Scientist: The target is the large ribosomal RNA subunit accumulation protein YceD from Oxalobacter.

Target sequence: MNSCLIDPFEFCKNNEILEGHIPVSELKRLVSVCADQSGELAWKVSGSLNSHQKPQLLLKVAGHINLVCQRCLDSLAFDLDSTTAVMVAQTEEEADEIEASLDDEEAVEVVVTDGKVEVMDLVEDEALLALPLSARHDVCPDSSLEGQKEKRESPFSVLSELKRKR

Starting minibinder: MEMLERNRYRVSVSEYGEFQRRLARRFGREYEIRNDNEIYVRFSPNTTTFYRLDVERDGDYLYVRSRMRYRIRQ

Predicted starting complex, target first:
Amino acid sequence: MNSCLIDPFEFCKNNEILEGHIPVSELKRLVSVCADQSGELAWKVSGSLNSHQKPQLLLKVAGHINLVCQRCLDSLAFDLDSTTAVMVAQTEEEADEIEASLDDEEAVEVVVTDGKVEVMDLVEDEALLALPLSARHDVCPDSSLEGQKEKRESPFSVLSELKRKR
Amino acid sequence: MEMLERNRYRVSVSEYGEFQRRLARRFGREYEIRNDNEIYVRFSPNTTTFYRLDVERDGDYLYVRSRMRYRIRQ
Repeated sequence: MNSCLIDPFEFCKNNEILEGHIPVSELKRLVSVCADQSGELAWKVSGSLNSHQKPQLLLKVAGHINLVCQRCLDSLAFDLDSTTAVMVAQTEEEADEIEASLDDEEAVEVVVTDGKVEVMDLVEDEALLALPLSARHDVCPDSSLEGQKEKRESPFSVLSELKRKR
Repeated sequence: MEMLERNRYRVSVSEYGEFQRRLARRFGREYEIRNDNEIYVRFSPNTTTFYRLDVERDGDYLYVRSRMRYRIRQ
């Protein structure tokens, strides 16, 4: 995994923009909830100062990944497309002040850091936050499998018997 | 439990504990839930990400918003 460290305060002050792609296989936390390692995420981070002169990152993450359906355990294609505003604060007290100043309808994340930020960690966190809580097909590809997983336990028994007879 | 949008959920009061565990496992393998509304996820020796759950109760349901609050780097 390539590191992409930024100073978020300078990044925002200078209106910097970074973008790239990362294979899903390089995002270890995300991979752990995927059915396979295929796919990649396109990401973009843009820094600016908001109307209150506070540093703000605009984070975009998009891609096509395969999740594990929690009902049938088969692959579930998922289209990820997320845009999030992230405020940056140096202390918990500053973060509390930022959150207190927001309307209830303003959905802004606040990250507290006194140093550099790894952009790829933000990208992975955003991807994880964008996933459905319980990933399931609307209609599983083979509905008989949903109720028949226990019955399939015996395929291994059949293979064992064939080996023993030989 | 139901995801209403990216980081907002509706959870029955009886399911809240399981909901927190499910969210935490999705964020990472090594996690801790504190004060019934904070999820700490550690993914390196020096980096911990903190998610706060803002919870509003309406009858038998909790409306939960998850927020990334900070990173610990040391």

Colleague: All structures and binding outcomes here are computed predictions, not measurements.

Scientist: How does a candidate with binder changes F43→R + R67→E fare?

Colleague: It ties with the start. On strand 4, F43 rests against target R29 and D121, whereas R43 forms a salt bridge with target D125 but sits near the positive R29. On strand 6, E67 likewise faces a like charge, target E99. Attraction and repulsion may cancel.

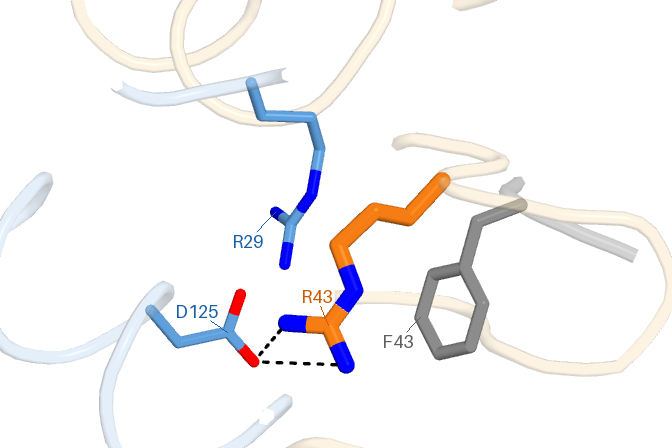
F43→R beside target R29 and D125, with the old binder laid onto the new pose, the old side chain gray, the new one orange and target residues blue. Dashes in these pictures mark polar contacts in a single prediction; the text follows the consensus of the predictions, so the two can differ.

Scientist: What about F43→G + R73→P?

Colleague: The score is essentially unchanged. Glycine only grazes target R29, suggesting the ring at 43 is dispensable. Loop position 73 has no lasting contact with either side chain.

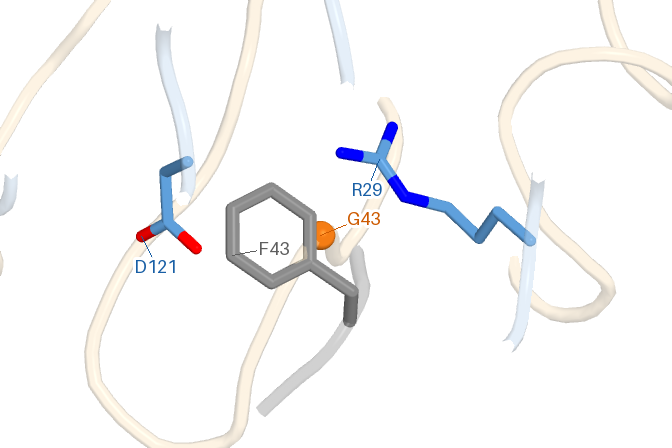
F43→G with target R29 and D121.

Scientist: And Y51→K, on strand 5?

Colleague: It comes out level. Tyrosine lies against target L129, which lysine hardly reaches. Binder R8 gains a hydrogen bond to the target's D104 backbone, while binder R6 loses one to target T84.

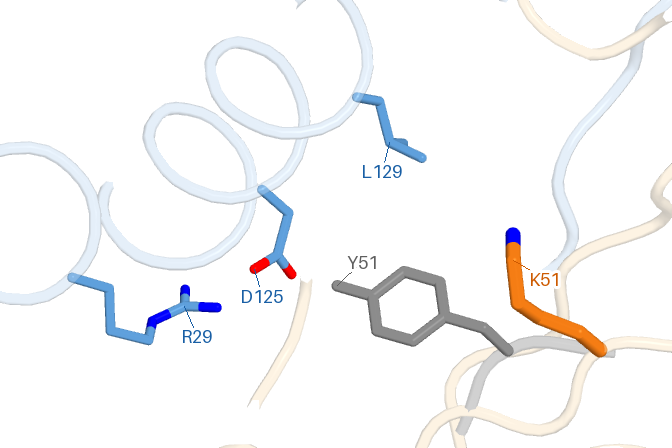
Y51→K with target R29, D125 and L129.

Scientist: What does R6→I + R65→W do?

Colleague: That candidate is far inferior by the score. The binder's loop residue R6 normally forms salt bridges with target E109 and E126, and R65 on strand 6 hydrogen-bonds to the target's E106 backbone. Losing these polar contacts may be costly, but the new pose is too uncertain to interpret.

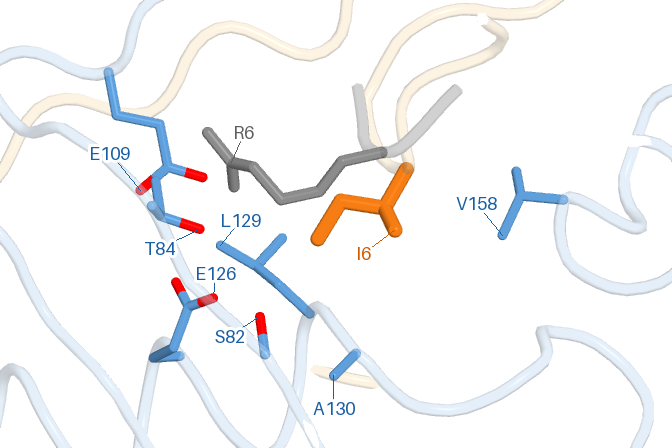
R6→I with target residues including T84, E109 and E126.

Scientist: How about Y51→R + R69→K?

Colleague: By the score, it is inferior. Originally, Y51 touches target L129, and R69 on strand 6 pairs with target E92, D96 and E99. Lysine may span those acids less well, but there is no reliable pose, and either change could be responsible.

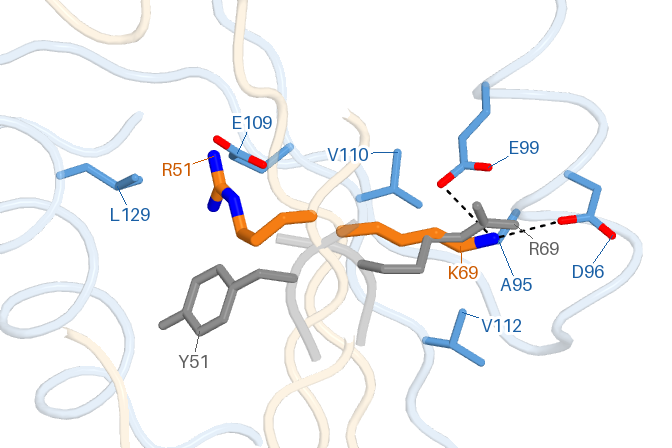
Y51→R + R69→K with target residues including D96, E99 and L129.

Scientist: And F50→R + Y51→F?

Colleague: This is far superior by the score and becomes the best design so far. On strand 5, F50 has no stable contact, while R50 forms a salt bridge with target E99. F51 only brushes target L129, and binder R26 and F27 gain packing against target L128. The new charge pair is a plausible cause, though neither change is isolated.

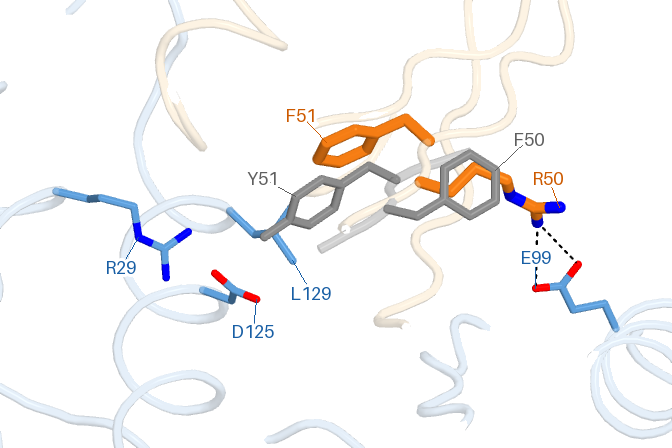
F50→R + Y51→F with target R29, E99, D125 and L129.

Scientist: From there, what does R26→W do in helix 1?

Colleague: It is inferior by the score. Arginine hydrogen-bonds to the target backbone at L128, L131 and P132. Tryptophan packs into the same area and reaches target V33, but that apparently cannot replace the hydrogen bonds.

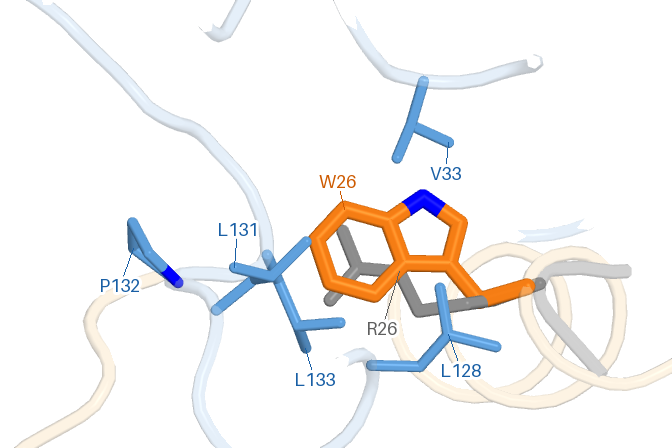
R26→W with target V33, L128, L131, P132 and L133.

Scientist: What about Y70→V, on strand 6?

Colleague: By the score it is far superior, so it carries forward. Valine keeps the backbone hydrogen bonds to target V110 and V112 but gives up tyrosine's packing against target V111, D121, L122 and D125. Binder R6 and M68 gain packing against target T84 and D125, respectively. A small, branched residue that favors strands may let the paired backbones settle better.

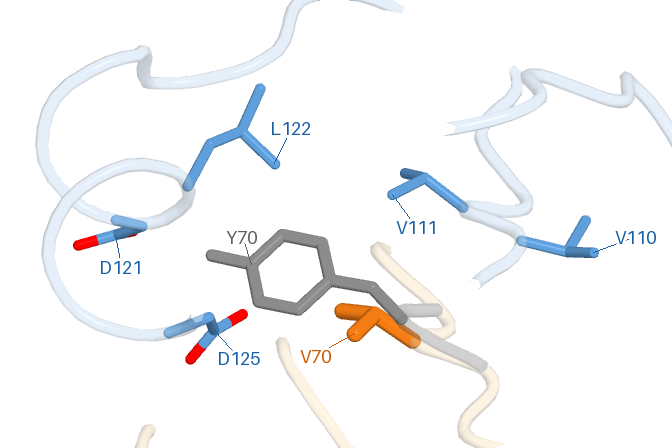
Y70→V with target V110, V111, D121, L122 and D125.

Scientist: And Q74→N, at the binder's tail?

Colleague: It makes little difference. Glutamine touches target G115 and hydrogen-bonds to the K116 backbone, while asparagine bonds to target T113 and D114, seemingly an even trade. Q74 stays.

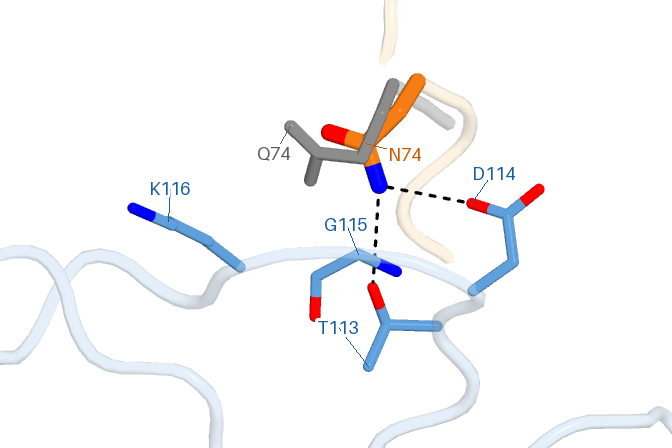
Q74→N with target T113, D114, G115 and K116.

Scientist: How does F43→V + S66→I fare?

Colleague: Superior by the score, it becomes the best design so far. V43 gives up most of the ring's contact with target R29 and D121. On strand 6, I66 reaches target L129, where serine has no steady partner, and binder Y9 gains a hydrogen bond to the target's L133 backbone. Covering L129 with a nonpolar side chain may help, though the gain belongs to the pair.

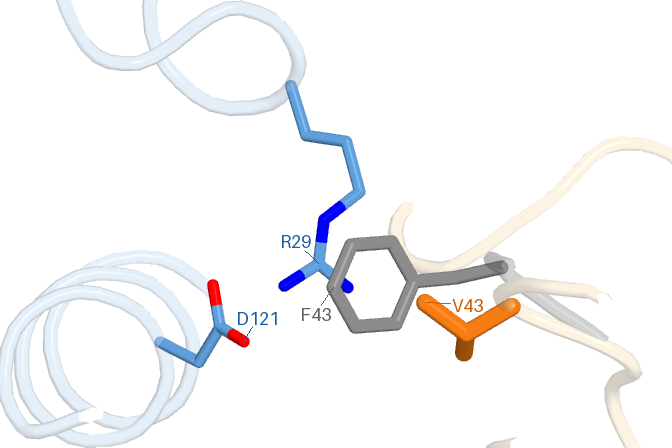
F43→V with target R29 and D121.

Scientist: What happens with V70→Y in this setting?

Colleague: The reversal is inferior by the score. The backbone pairing persists, and the ring again meets target V111, L122 and D125. More contact need not mean a better fit, and the bulk probably suits this spot poorly.

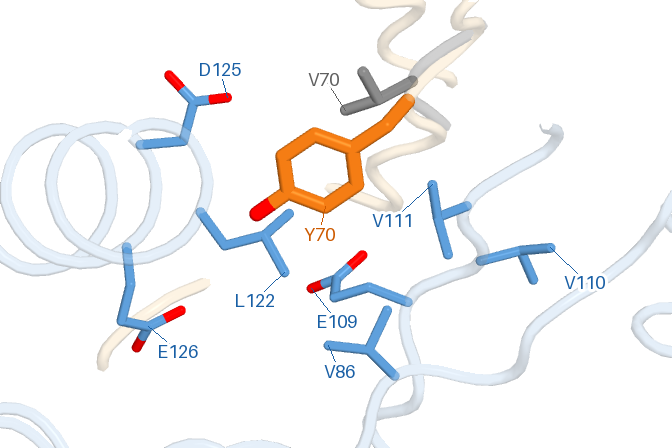
V70→Y with target residues including V111, L122 and D125.

Scientist: And Y9→R + Q74→N?

Colleague: That pair is inferior by the score. On strand 2, Y9 both packs against and hydrogen-bonds to target L133, whereas arginine bonds to the target's L129 backbone. N74 leaves target G115 and skims D114 and K116. Since Q74→N alone is neutral in an earlier design, losing tyrosine is the likelier cause.

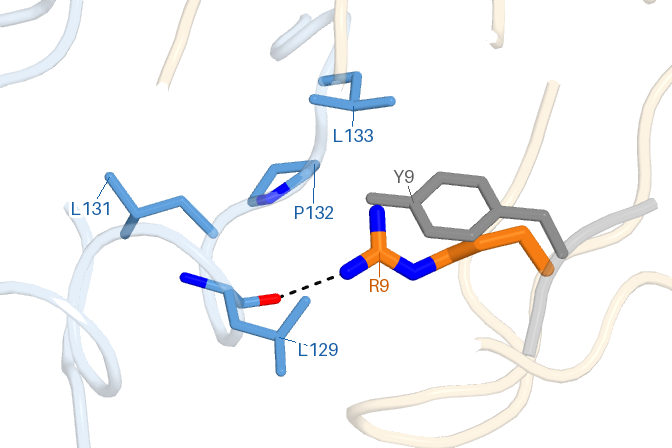
Y9→R with target L129, L131, P132 and L133.

Scientist: What about Y9→I + R71→I?

Colleague: The score puts it as inferior. I9 scarcely reaches target L133 and lacks tyrosine's hydrogen-bonding hydroxyl. On strand 6, position 71 shifts from target V112 to E92, setting a nonpolar group against an acid. Either could hurt.

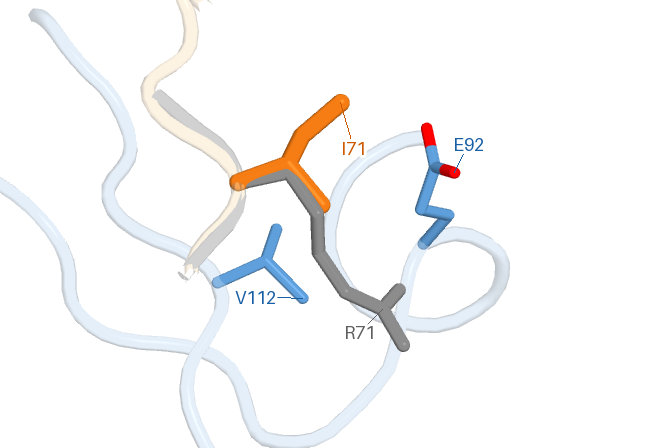
R71→I with target E92 and V112.

Scientist: How does M68→G + Q74→L do?

Colleague: It is inferior by the score. M68 on strand 6 lies against target E109 and L129 and pairs its backbone with target V110. Glycine keeps only glancing contacts, and its flexibility may loosen the strand. L74 also loses touch with target G115, so the cause is not isolated.

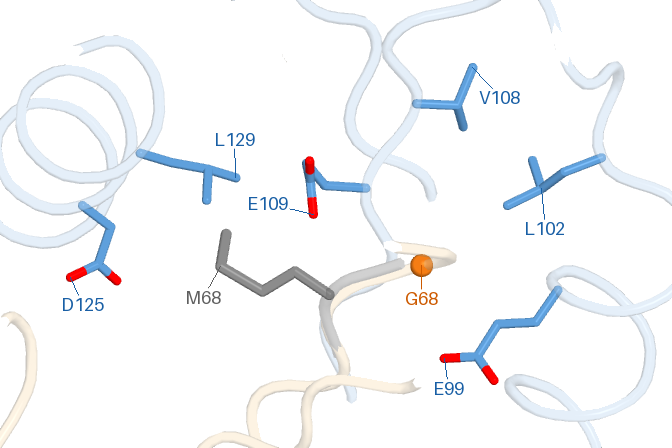
M68→G with target residues including V108, E109 and L129.

Scientist: And R65→L?

Colleague: The result is about even, so R65 stays. Leucine gives up packing and a hydrogen bond at target D104 and merely brushes target E105 and A107. Those loop contacts appear to matter little, which points toward R6 in the earlier R6→I + R65→W loss, though tryptophan could bring its own problems.

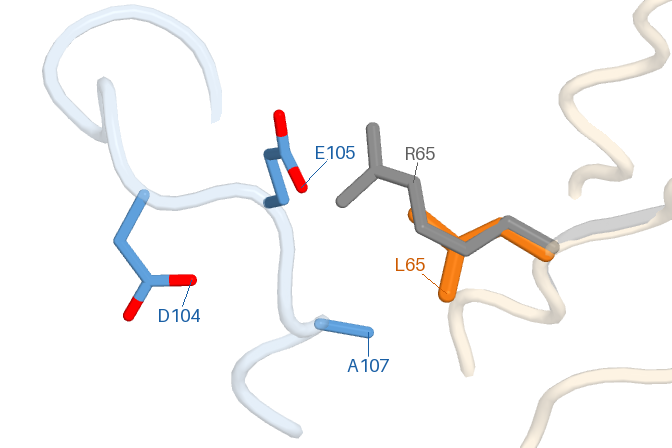
R65→L with target D104, E105 and A107.

Scientist: What does R6→K + F51→H do?

Colleague: It matches the best design so far without replacing it. Lysine loses the salt bridge to target E109 but keeps the one to E126 and the hydrogen bond to T84, which may suffice. Position 51 goes from faint contact with target L129 to none that lasts.

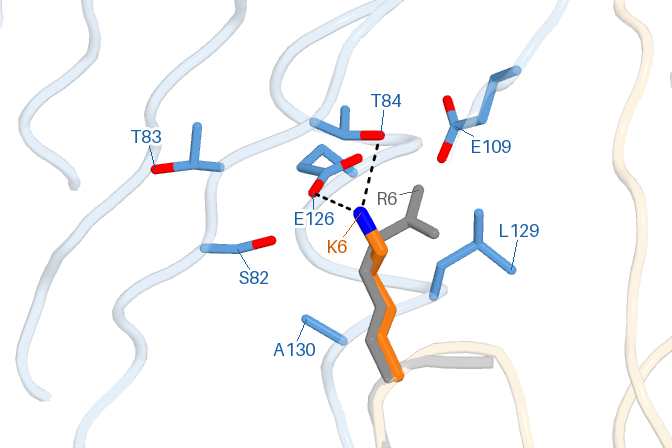
R6→K with target residues including T84, E109 and E126.

Scientist: And M3→L + V70→Y?

Colleague: By the score, this candidate is inferior. On strand 1, leucine touches target P132 just as methionine does, while Y70 adds contact with target V111 and D125. Tyrosine is the likelier cause, given its result alone.

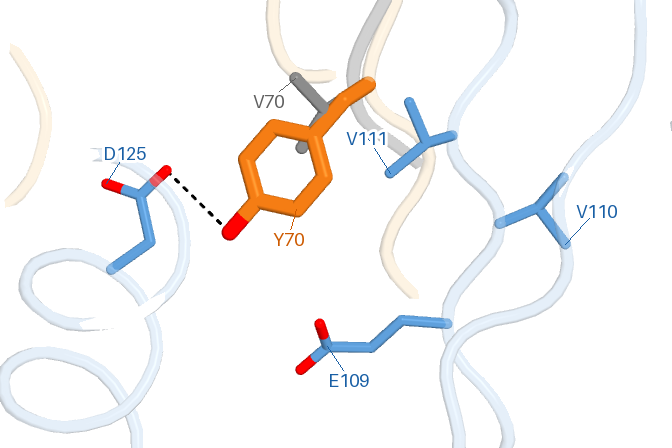
V70→Y with target E109, V110, V111 and D125.

Scientist: Which design is best overall?

Colleague: The one carrying F43→V + F50→R + Y51→F + S66→I + Y70→V, which is far superior to the start by the score and has a confidently predicted interface.

Its sequence: MEMLERNRYRVSVSEYGEFQRRLARRFGREYEIRNDNEIYVRVSPNTTTRFRLDVERDGDYLYVRIRMRVRIRQ

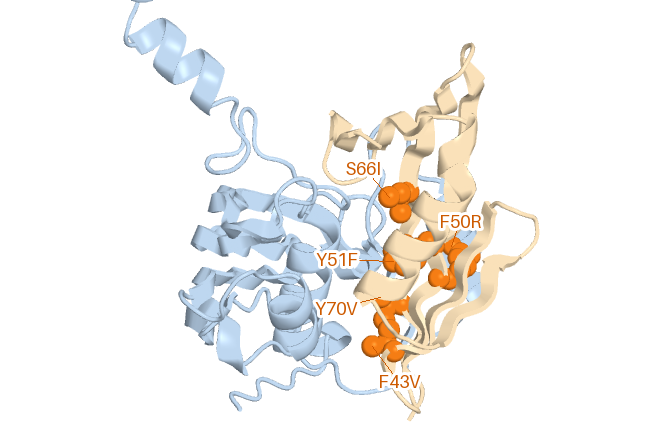
The whole final complex, with the target pale blue, the binder pale orange and side chains that differ from the start as orange spheres.

Scientist: So what does this target want from a binder?

Colleague: The predictions favor a strand whose backbone pairs with target V110 and V112 through binder positions 68, 70 and 72, with compact valine at 70. Nonpolar F27, I66 and M68 on the binder cover target L129. Binder Y9 and R26 combine packing with hydrogen bonds to the target backbone between L128 and L133.

They also favor positive side chains facing the target's acids: arginine or lysine at 6 for E126, R50 for E99, and R69 for E92, D96 and E99. Binder positions 43, 51, 65 and 74 look more tolerant. The clearest things to avoid are tyrosine at 70 and tryptophan at 26. Paired changes also argue, less directly, against glycine at 68, losing the charge at 6 and replacing tyrosine at 9.